Q: Which surface of the target does the binder cover?

A: The target is a DUF276 domain-containing protein from Borreliella garinii. The binder, a nanobody, lies across a helical stretch and the neighbouring strands. Every structure and effect described here is a prediction, with no binding measurements behind it.

Q: Here are the sequences, numbered sequentially along each chain rather than by an antibody scheme.

Target: MKKTYKFSLGKKKYAYLKAIYKTEAKDAIYKEIDTQIRDIYNKILTEKYIEMGTSLRYQDFLAPVSIIRGIKELRIGTCIKSDDTKKITELSESEFTFNKDENTKENEIIIFDTKKRLLINRE

Starting nanobody: QVQLQESGGGLVQPGGSLRLSCAASGSFPTIVAMGWYRQAPGKQREQVATIFTDIPDQYADSVKGRFTISRDNAKNTVYLQMNSLKPEDTAVYYCNAFADSGSGWLGYSWGQGTQVTVSS

The two are predicted to dock like this:
Amino acid sequence: MKKTYKFSLGKKKYAYLKAIYKTEAKDAIYKEIDTQIRDIYNKILTEKYIEMGTSLRYQDFLAPVSIIRGIKELRIGTCIKSDDTKKITELSESEFTFNKDENTKENEIIIFDTKKRLLINRE
Amino acid sequence: QVQLQESGGGLVQPGGSLRLSCAASGSFPTIVAMGWYRQAPGKQREQVATIFTDIPDQYADSVKGRFTISRDNAKNTVYLQMNSLKPEDTAVYYCNAFADSGSGWLGYSWGQGTQVTVSS
């Protein structure tokens, strides 16, 4: 029988993120929207999500994203995996939860990669 | 859609107080968050305070300890109590609301804004 320490190794969890939006903006403008969303995600994730036990709060992105001109509606998708072996394009829609927080345990840390594991789509 | 009506702006001396109100009306689903943003002339719009249904309120560092956001769920109204006002608080204050339409999409609306001026 093995005893588990409070922080013996910290369990890594890997976040796959989607930001899906609707807009009436012209095609040339939506490229700037995507860039702004990615920059917002990068800033929030590097500033607020650095400690073990921090749950992923989709609501953290709402106020900052709302400043971007042109967005009418938004869906924030999250999928937490125990490894990072799949590309985000290999995950089905049904593997994501939308507009819901992802709770973590005190011994868990969520690992983000906004280049490989963040999709930003326009509908 | 949610319609938002701000009120409570005005002219006040430094050190004074104001209370802003934002009433939500119209045909609307569940409101997930409401908040206050401000934009001074020549500056970008910035978040001031946001109240959520199930996470802690958010405040800009520049207003912590001076401003308090609160909510009257029965009236679908949020308030911003602004104390110890400074000239740098001068701006147009906008209310914003995020609503879950039940379709899996979050839509959001802005109010028209209310002017707050802090000067001697």

Edits are always to the nanobody. What does I55R/F98I do?

A: Ile55 in CDR2 rests on the target's Gln59, and Phe98 in CDR3 on its Leu62, Ala63 and Ser66. The pair is predicted to be helpful and becomes the current lead. Arg55 hydrogen-bonds to Gln59 and forms salt bridges with the target's Asp60 and Asp101, perhaps outweighing repulsion from its Arg57. Of Phe98's partners, Ile98 keeps only Leu62. Neither edit can be credited alone.

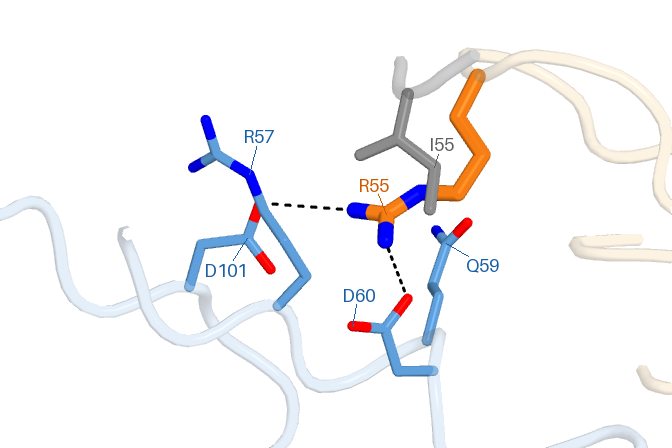
I55R beside the target's Arg57, Gln59, Asp60 and Asp101, with the old side chain gray, the new one orange and target residues blue. Only one of the repeated predictions is pictured each time, with dashes for its possible hydrogen bonds; the text goes by what most predictions agree on, which may be fewer bonds.

Q: What about R55K/N96R?

A: Arg55 holds those salt bridges, while Asn96 in CDR3 grazes the target's Ser66. By the model, this variant is much less likely to bind, and it finds no reliable placement. Lysine preserves the charge, so bulky Arg96 is a suspect, though unproven.

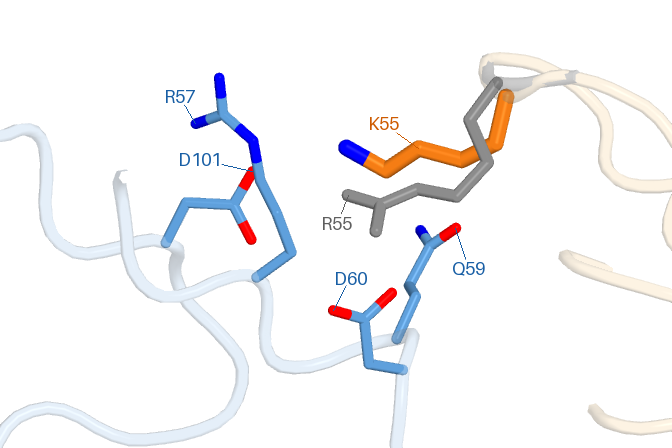
R55K, overlaid on the lead's pose, near target residues Arg57, Gln59, Asp60 and Asp101.

Q: And N96R/Y108Q?

A: Asn96 skims Ser66. Tyr108 in CDR3 lies against the target's Ser66, Ile71 and Leu74, hydrogen-bonding to the backbone at Leu62 and Lys72. The edits are predicted to be very harmful, leaving the binding position uncertain. Arg96 may be responsible, or the missing ring.

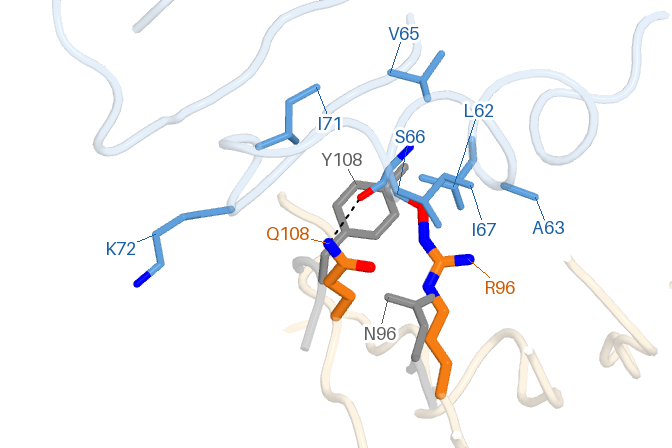
Y108Q and N96R with target residues including Leu62, Ser66, Ile71 and Lys72.

Q: How does F52G/Y108R fare?

A: Phe52 in CDR2 leans on the target's Gln59, and Tyr108 sits between helix and strand. The variant is far less likely to bind, by the model. Gly52 makes no lasting contact, and framework Tyr37 loses its hold on the target's Ala63 and Ser66. Arg108 contacts Ala63, Ser66 and Ile67 but abandons Ile71 and Leu74, whose nonpolar side chains probably suit a ring better.

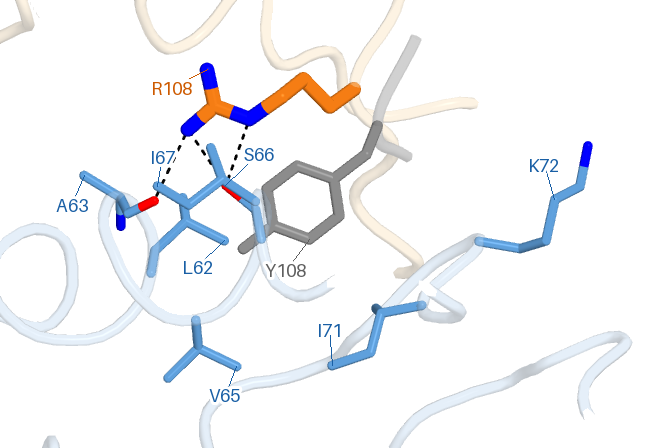
Y108R among target residues including Ala63, Ser66, Ile67 and Ile71.

Q: What happens with Q58E/G107A?

A: Gln58 in CDR2 brushes the target's Lys48, Asp60 and Ala63, and Gly107 in CDR3 its Lys72 and Glu73. The combination is predicted to be helpful and takes over as the current lead. Glu58 forms a salt bridge with Lys48, a plausible source of the gain despite the like-charged Asp60 nearby. Ala107 adds little contact, though it might stiffen the loop, and the binder's Asn96 now hydrogen-bonds to Ser66.

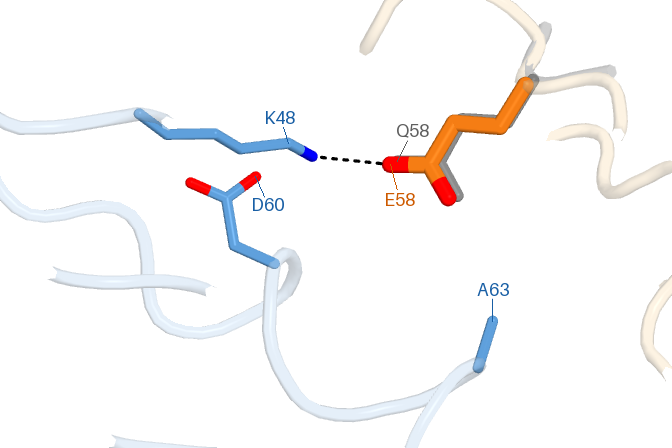
Q58E with the target's Lys48, Asp60 and Ala63.

Q: What of L106Y/Y108W?

A: Leu106 in CDR3 nestles against the target's Tyr58, Leu62 and Asn99, pairing backbones with Leu74; Tyr108 pairs with Lys72. The change is predicted to be strongly harmful. Tyr106 gains a hydrogen bond to Tyr58, but Trp108 loses the bonds to Leu62 and Lys72, and the binder's Val32 and Tyr37 shed contacts. The larger rings together may displace the nanobody.

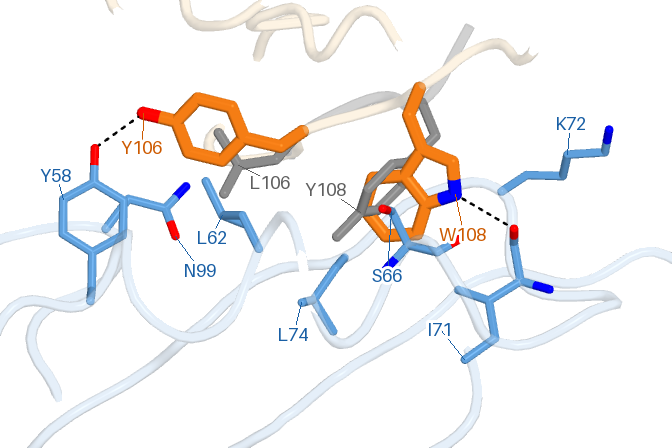
Y108W and L106Y beside target residues including Tyr58, Leu62, Ile71 and Leu74.

Q: And L106F/A107R?

A: Leu106 occupies that same spot, and Ala107 hardly reaches the target's Lys72 and Glu73. These edits are predicted to be harmless, without improving on the lead. Phe106 keeps leucine's partners and Arg107 makes a salt bridge with Glu73, while the binder's Val32 leaves Gln59. Gain and loss may cancel.

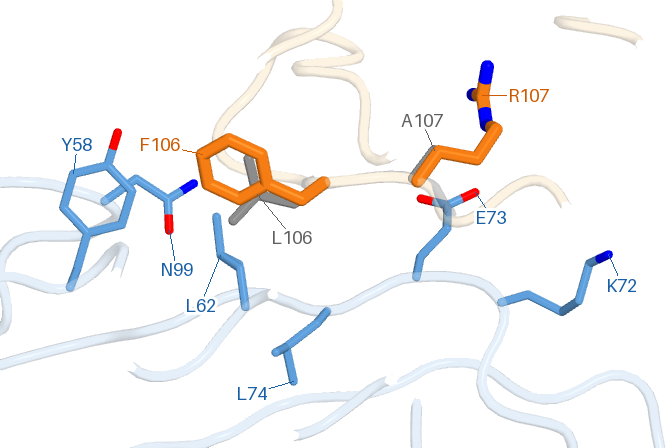
L106F and A107R near target residues including Tyr58, Leu62, Glu73 and Leu74.

Q: What does V32I/W105F do?

A: Val32 in CDR1 touches the target's Gln59. Trp105 in CDR3 spreads over its Ile20, Tyr21, Lys22, Glu73, Leu74, Arg75 and Glu123. The variant is about as likely to bind, by the model, and the lead stands. Ile32 makes only glancing contact. Phe105 retains all those partners except Tyr21, suggesting that a smaller ring can cover this patch.

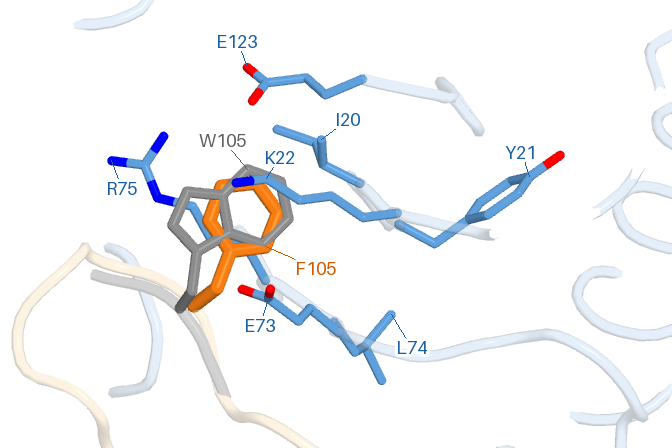
W105F against target residues including Ile20, Tyr21, Lys22 and Arg75.

Q: How about W105Q/Y108D?

A: Trp105 covers the target's strands, and Tyr108 its Ile71 and Leu74. The swap is predicted to be severely harmful, with no dependable docking position. Polar side chains probably cannot replace the broad packing of both rings.

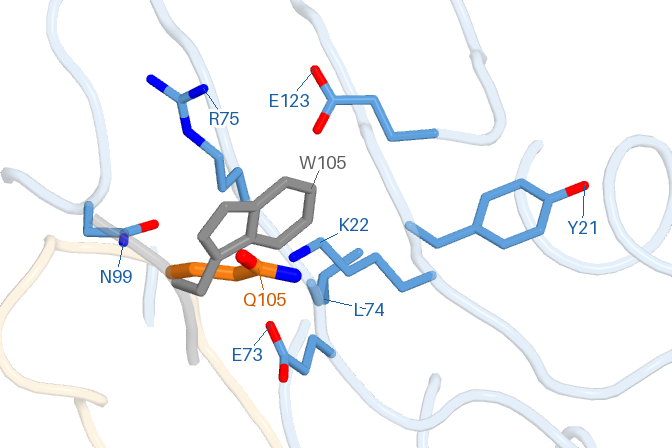
W105Q, overlaid on the lead's pose, by target residues including Tyr21, Lys22, Glu73 and Arg75.

Q: And F52A/Y108L?

A: Phe52 now only grazes the target's Gln59, while Tyr108 reaches Leu62, Ser66, Ile71, Lys72 and Leu74. By the model, the variant is less likely to bind. Ala52 still grazes Gln59. Leu108 keeps Ser66 and the backbone bond to Lys72 but loses the rest, and the binder's Val32 and Tyr37 loosen. Hydrophobicity alone seems insufficient at 108, though Ala52 may contribute.

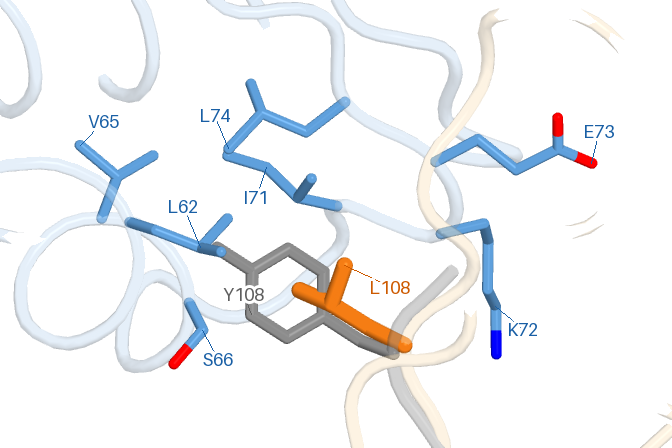
Y108L with target residues including Leu62, Ser66, Ile71 and Lys72.

Q: What about D54N/L106F?

A: Asp54 in CDR2 skims the target's Gln59, and Leu106 meets its Tyr58, Leu62 and Asn99. The pair is predicted to be harmless and no better, so the lead stays. Asn54 has no stable partner and Phe106 mirrors leucine, so little seems to be gained or lost.

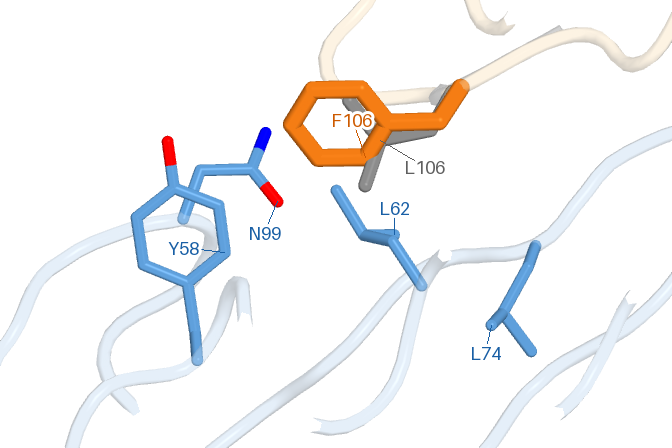
L106F with the target's Tyr58, Leu62, Leu74 and Asn99.

Q: How does R55D/W105D fare?

A: In this lead, Arg55 lies against the target's Arg57 and Gln59, and Trp105 across the strands. The variant is much less likely to bind, by the model, and cannot be placed with confidence. Each aspartate might meet target acids, Asp60 near 55 and Glu73 and Glu123 near 105, and the ring's packing is presumably lost too.

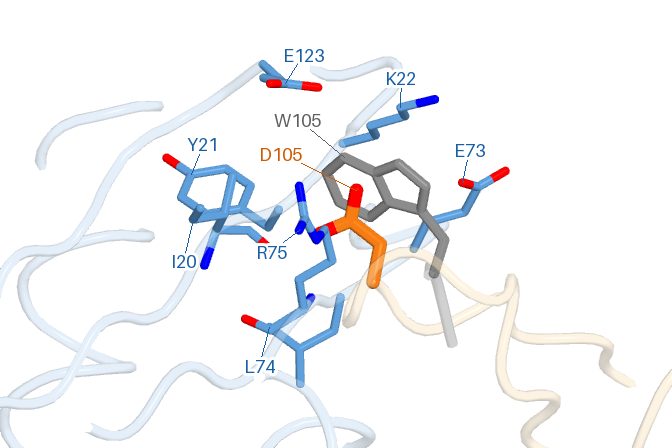
W105D, overlaid on the lead's pose, near target residues including Ile20, Glu73, Arg75 and Glu123.

Q: And R55Q/L106F?

A: Arg55 sits by the target's like-charged Arg57, and Leu106 by its Tyr58 and Leu62. The predicted effect is neutral, leaving the lead in place. Gln55 hydrogen-bonds to Arg57 and Phe106 keeps the old contacts, so a positive charge at 55 appears dispensable here.

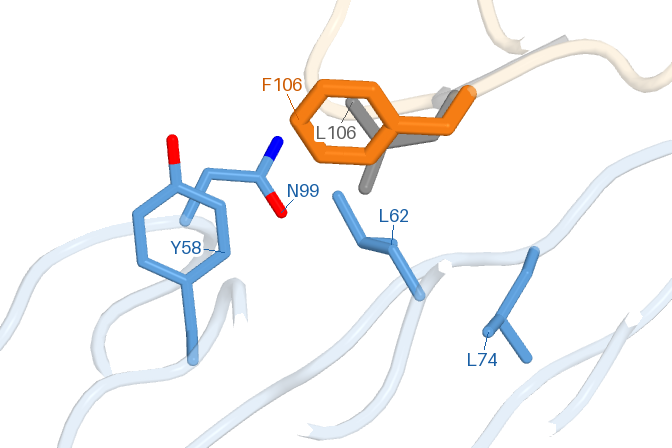
L106F beside target residues Tyr58, Leu62, Leu74 and Asn99.

Q: What does F52Y/L106F do?

A: Phe52 brushes the target's Gln59, and Leu106 rests on its Tyr58, Leu62 and Asn99. By the model, binding is about equally likely, and neither edit is kept. Tyr52 only brushes Ala63, and Phe106 finds no new partner, which may explain the tie.

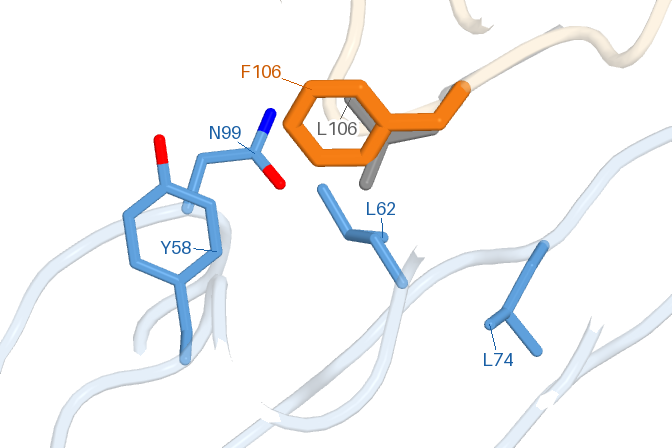
L106F amid the target's Tyr58, Leu62, Leu74 and Asn99.

Q: What of L106N/A107R?

A: Leu106 offers the target's Asn99 only a nonpolar side chain, and Ala107 scarcely meets its Glu73. The variant is more likely to bind, by the model, and becomes the current lead. Asn106 gives up Tyr58 but adds hydrogen bonds to Asn99 and the Leu74 backbone. Arg107 forms a salt bridge with Glu73, which the binder's Ser101 also hydrogen-bonds. Since L106F/A107R only tied, asparagine seems to make the difference, at least alongside Arg107.

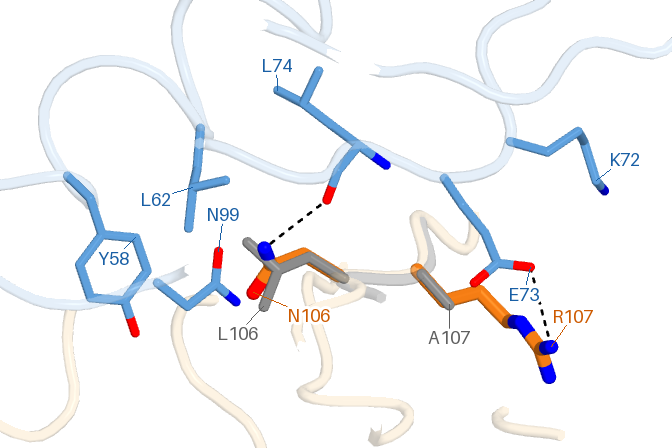
L106N and A107R with target residues including Leu62, Glu73, Leu74 and Asn99.

Q: How about F52Y/T53V?

A: Phe52 skims the target's Gln59, and neighbouring Thr53 has no consistent partner. The edits are predicted to be harmless but bring no gain and are not kept. Tyr52 grazes Gln59 and Ala63 while Val53 stays clear, so both seem peripheral.

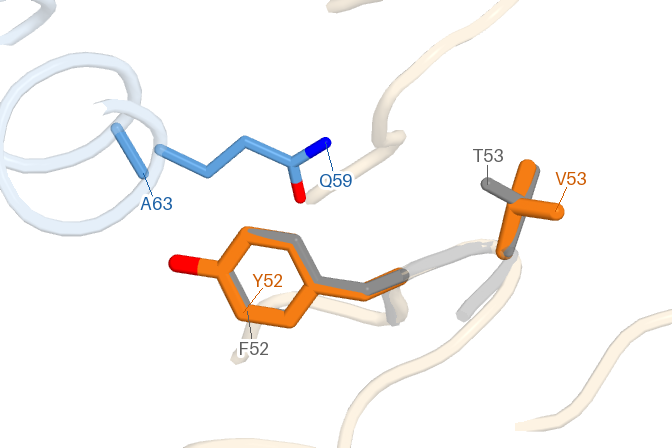
F52Y and T53V near the target's Gln59 and Ala63.

Q: And V32I/F52Y?

A: Val32 rests on the target's Gln59, which Phe52 lightly touches. The model finds binding about as likely as before, and the lead holds. Ile32 also reaches Leu62 and Tyr52 grazes Ala63, apparently too little to matter.

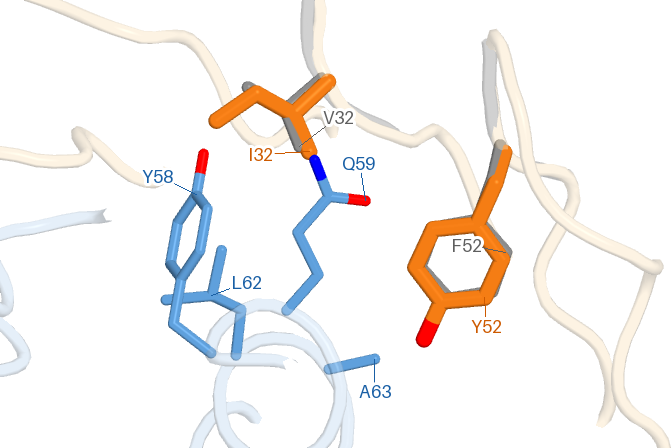
V32I and F52Y beside the target's Tyr58, Gln59, Leu62 and Ala63.

Q: Which design is best overall?

A: The one carrying I55R/Q58E/F98I/L106N/A107R, with Arg107 replacing the interim alanine. By the model, it is far more likely to bind than the start, and its predicted interface is confident.

Final nanobody: QVQLQESGGGLVQPGGSLRLSCAASGSFPTIVAMGWYRQAPGKQREQVATIFTDRPDEYADSVKGRFTISRDNAKNTVYLQMNSLKPEDTAVYYCNAIADSGSGWNRYSWGQGTQVTVSS

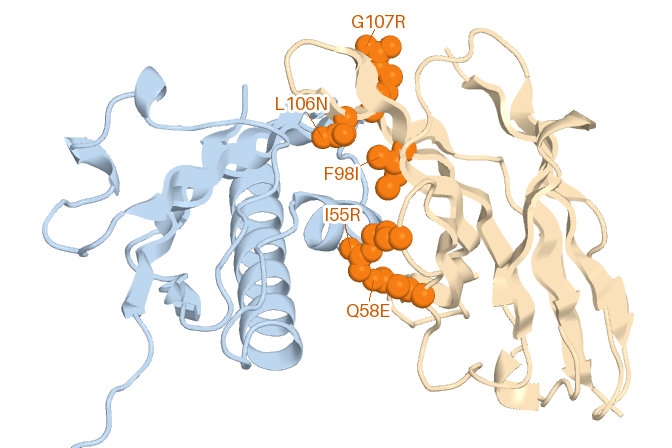
The final complex, with the target pale blue, the binder pale orange and side chains differing from the start as orange spheres.

Q: What does this target want from a binder?

A: The predictions favor a CDR3 that pairs with the target's backbone at Lys72 and Leu74. Binder position 105 suits an aromatic ring, tryptophan or phenylalanine, over Ile20, Lys22 and Arg75. Position 108 suits tyrosine, which packs against Ile71 and Leu74 while hydrogen-bonding to the Leu62 backbone. Between them, Asn106 supplies hydrogen bonds and Arg107 meets the target's Glu73.

On the helical side, the favored design sets Tyr37 against the target's Ser66 and Ile67, Ile98 against Leu62 and Ala63, and Glu58 opposite Lys48. Its Arg55 pairs with the target's Asp60, though glutamine seems tolerated there. Conservative edits at binder positions 32 and 52 to 54 change little.

The predictions argue against replacing Tyr108, putting glutamine or aspartate at 105, or putting arginine at 96, and leave glycine or alanine at 52 suspect. These edits all came in pairs, so individual blame remains an inference.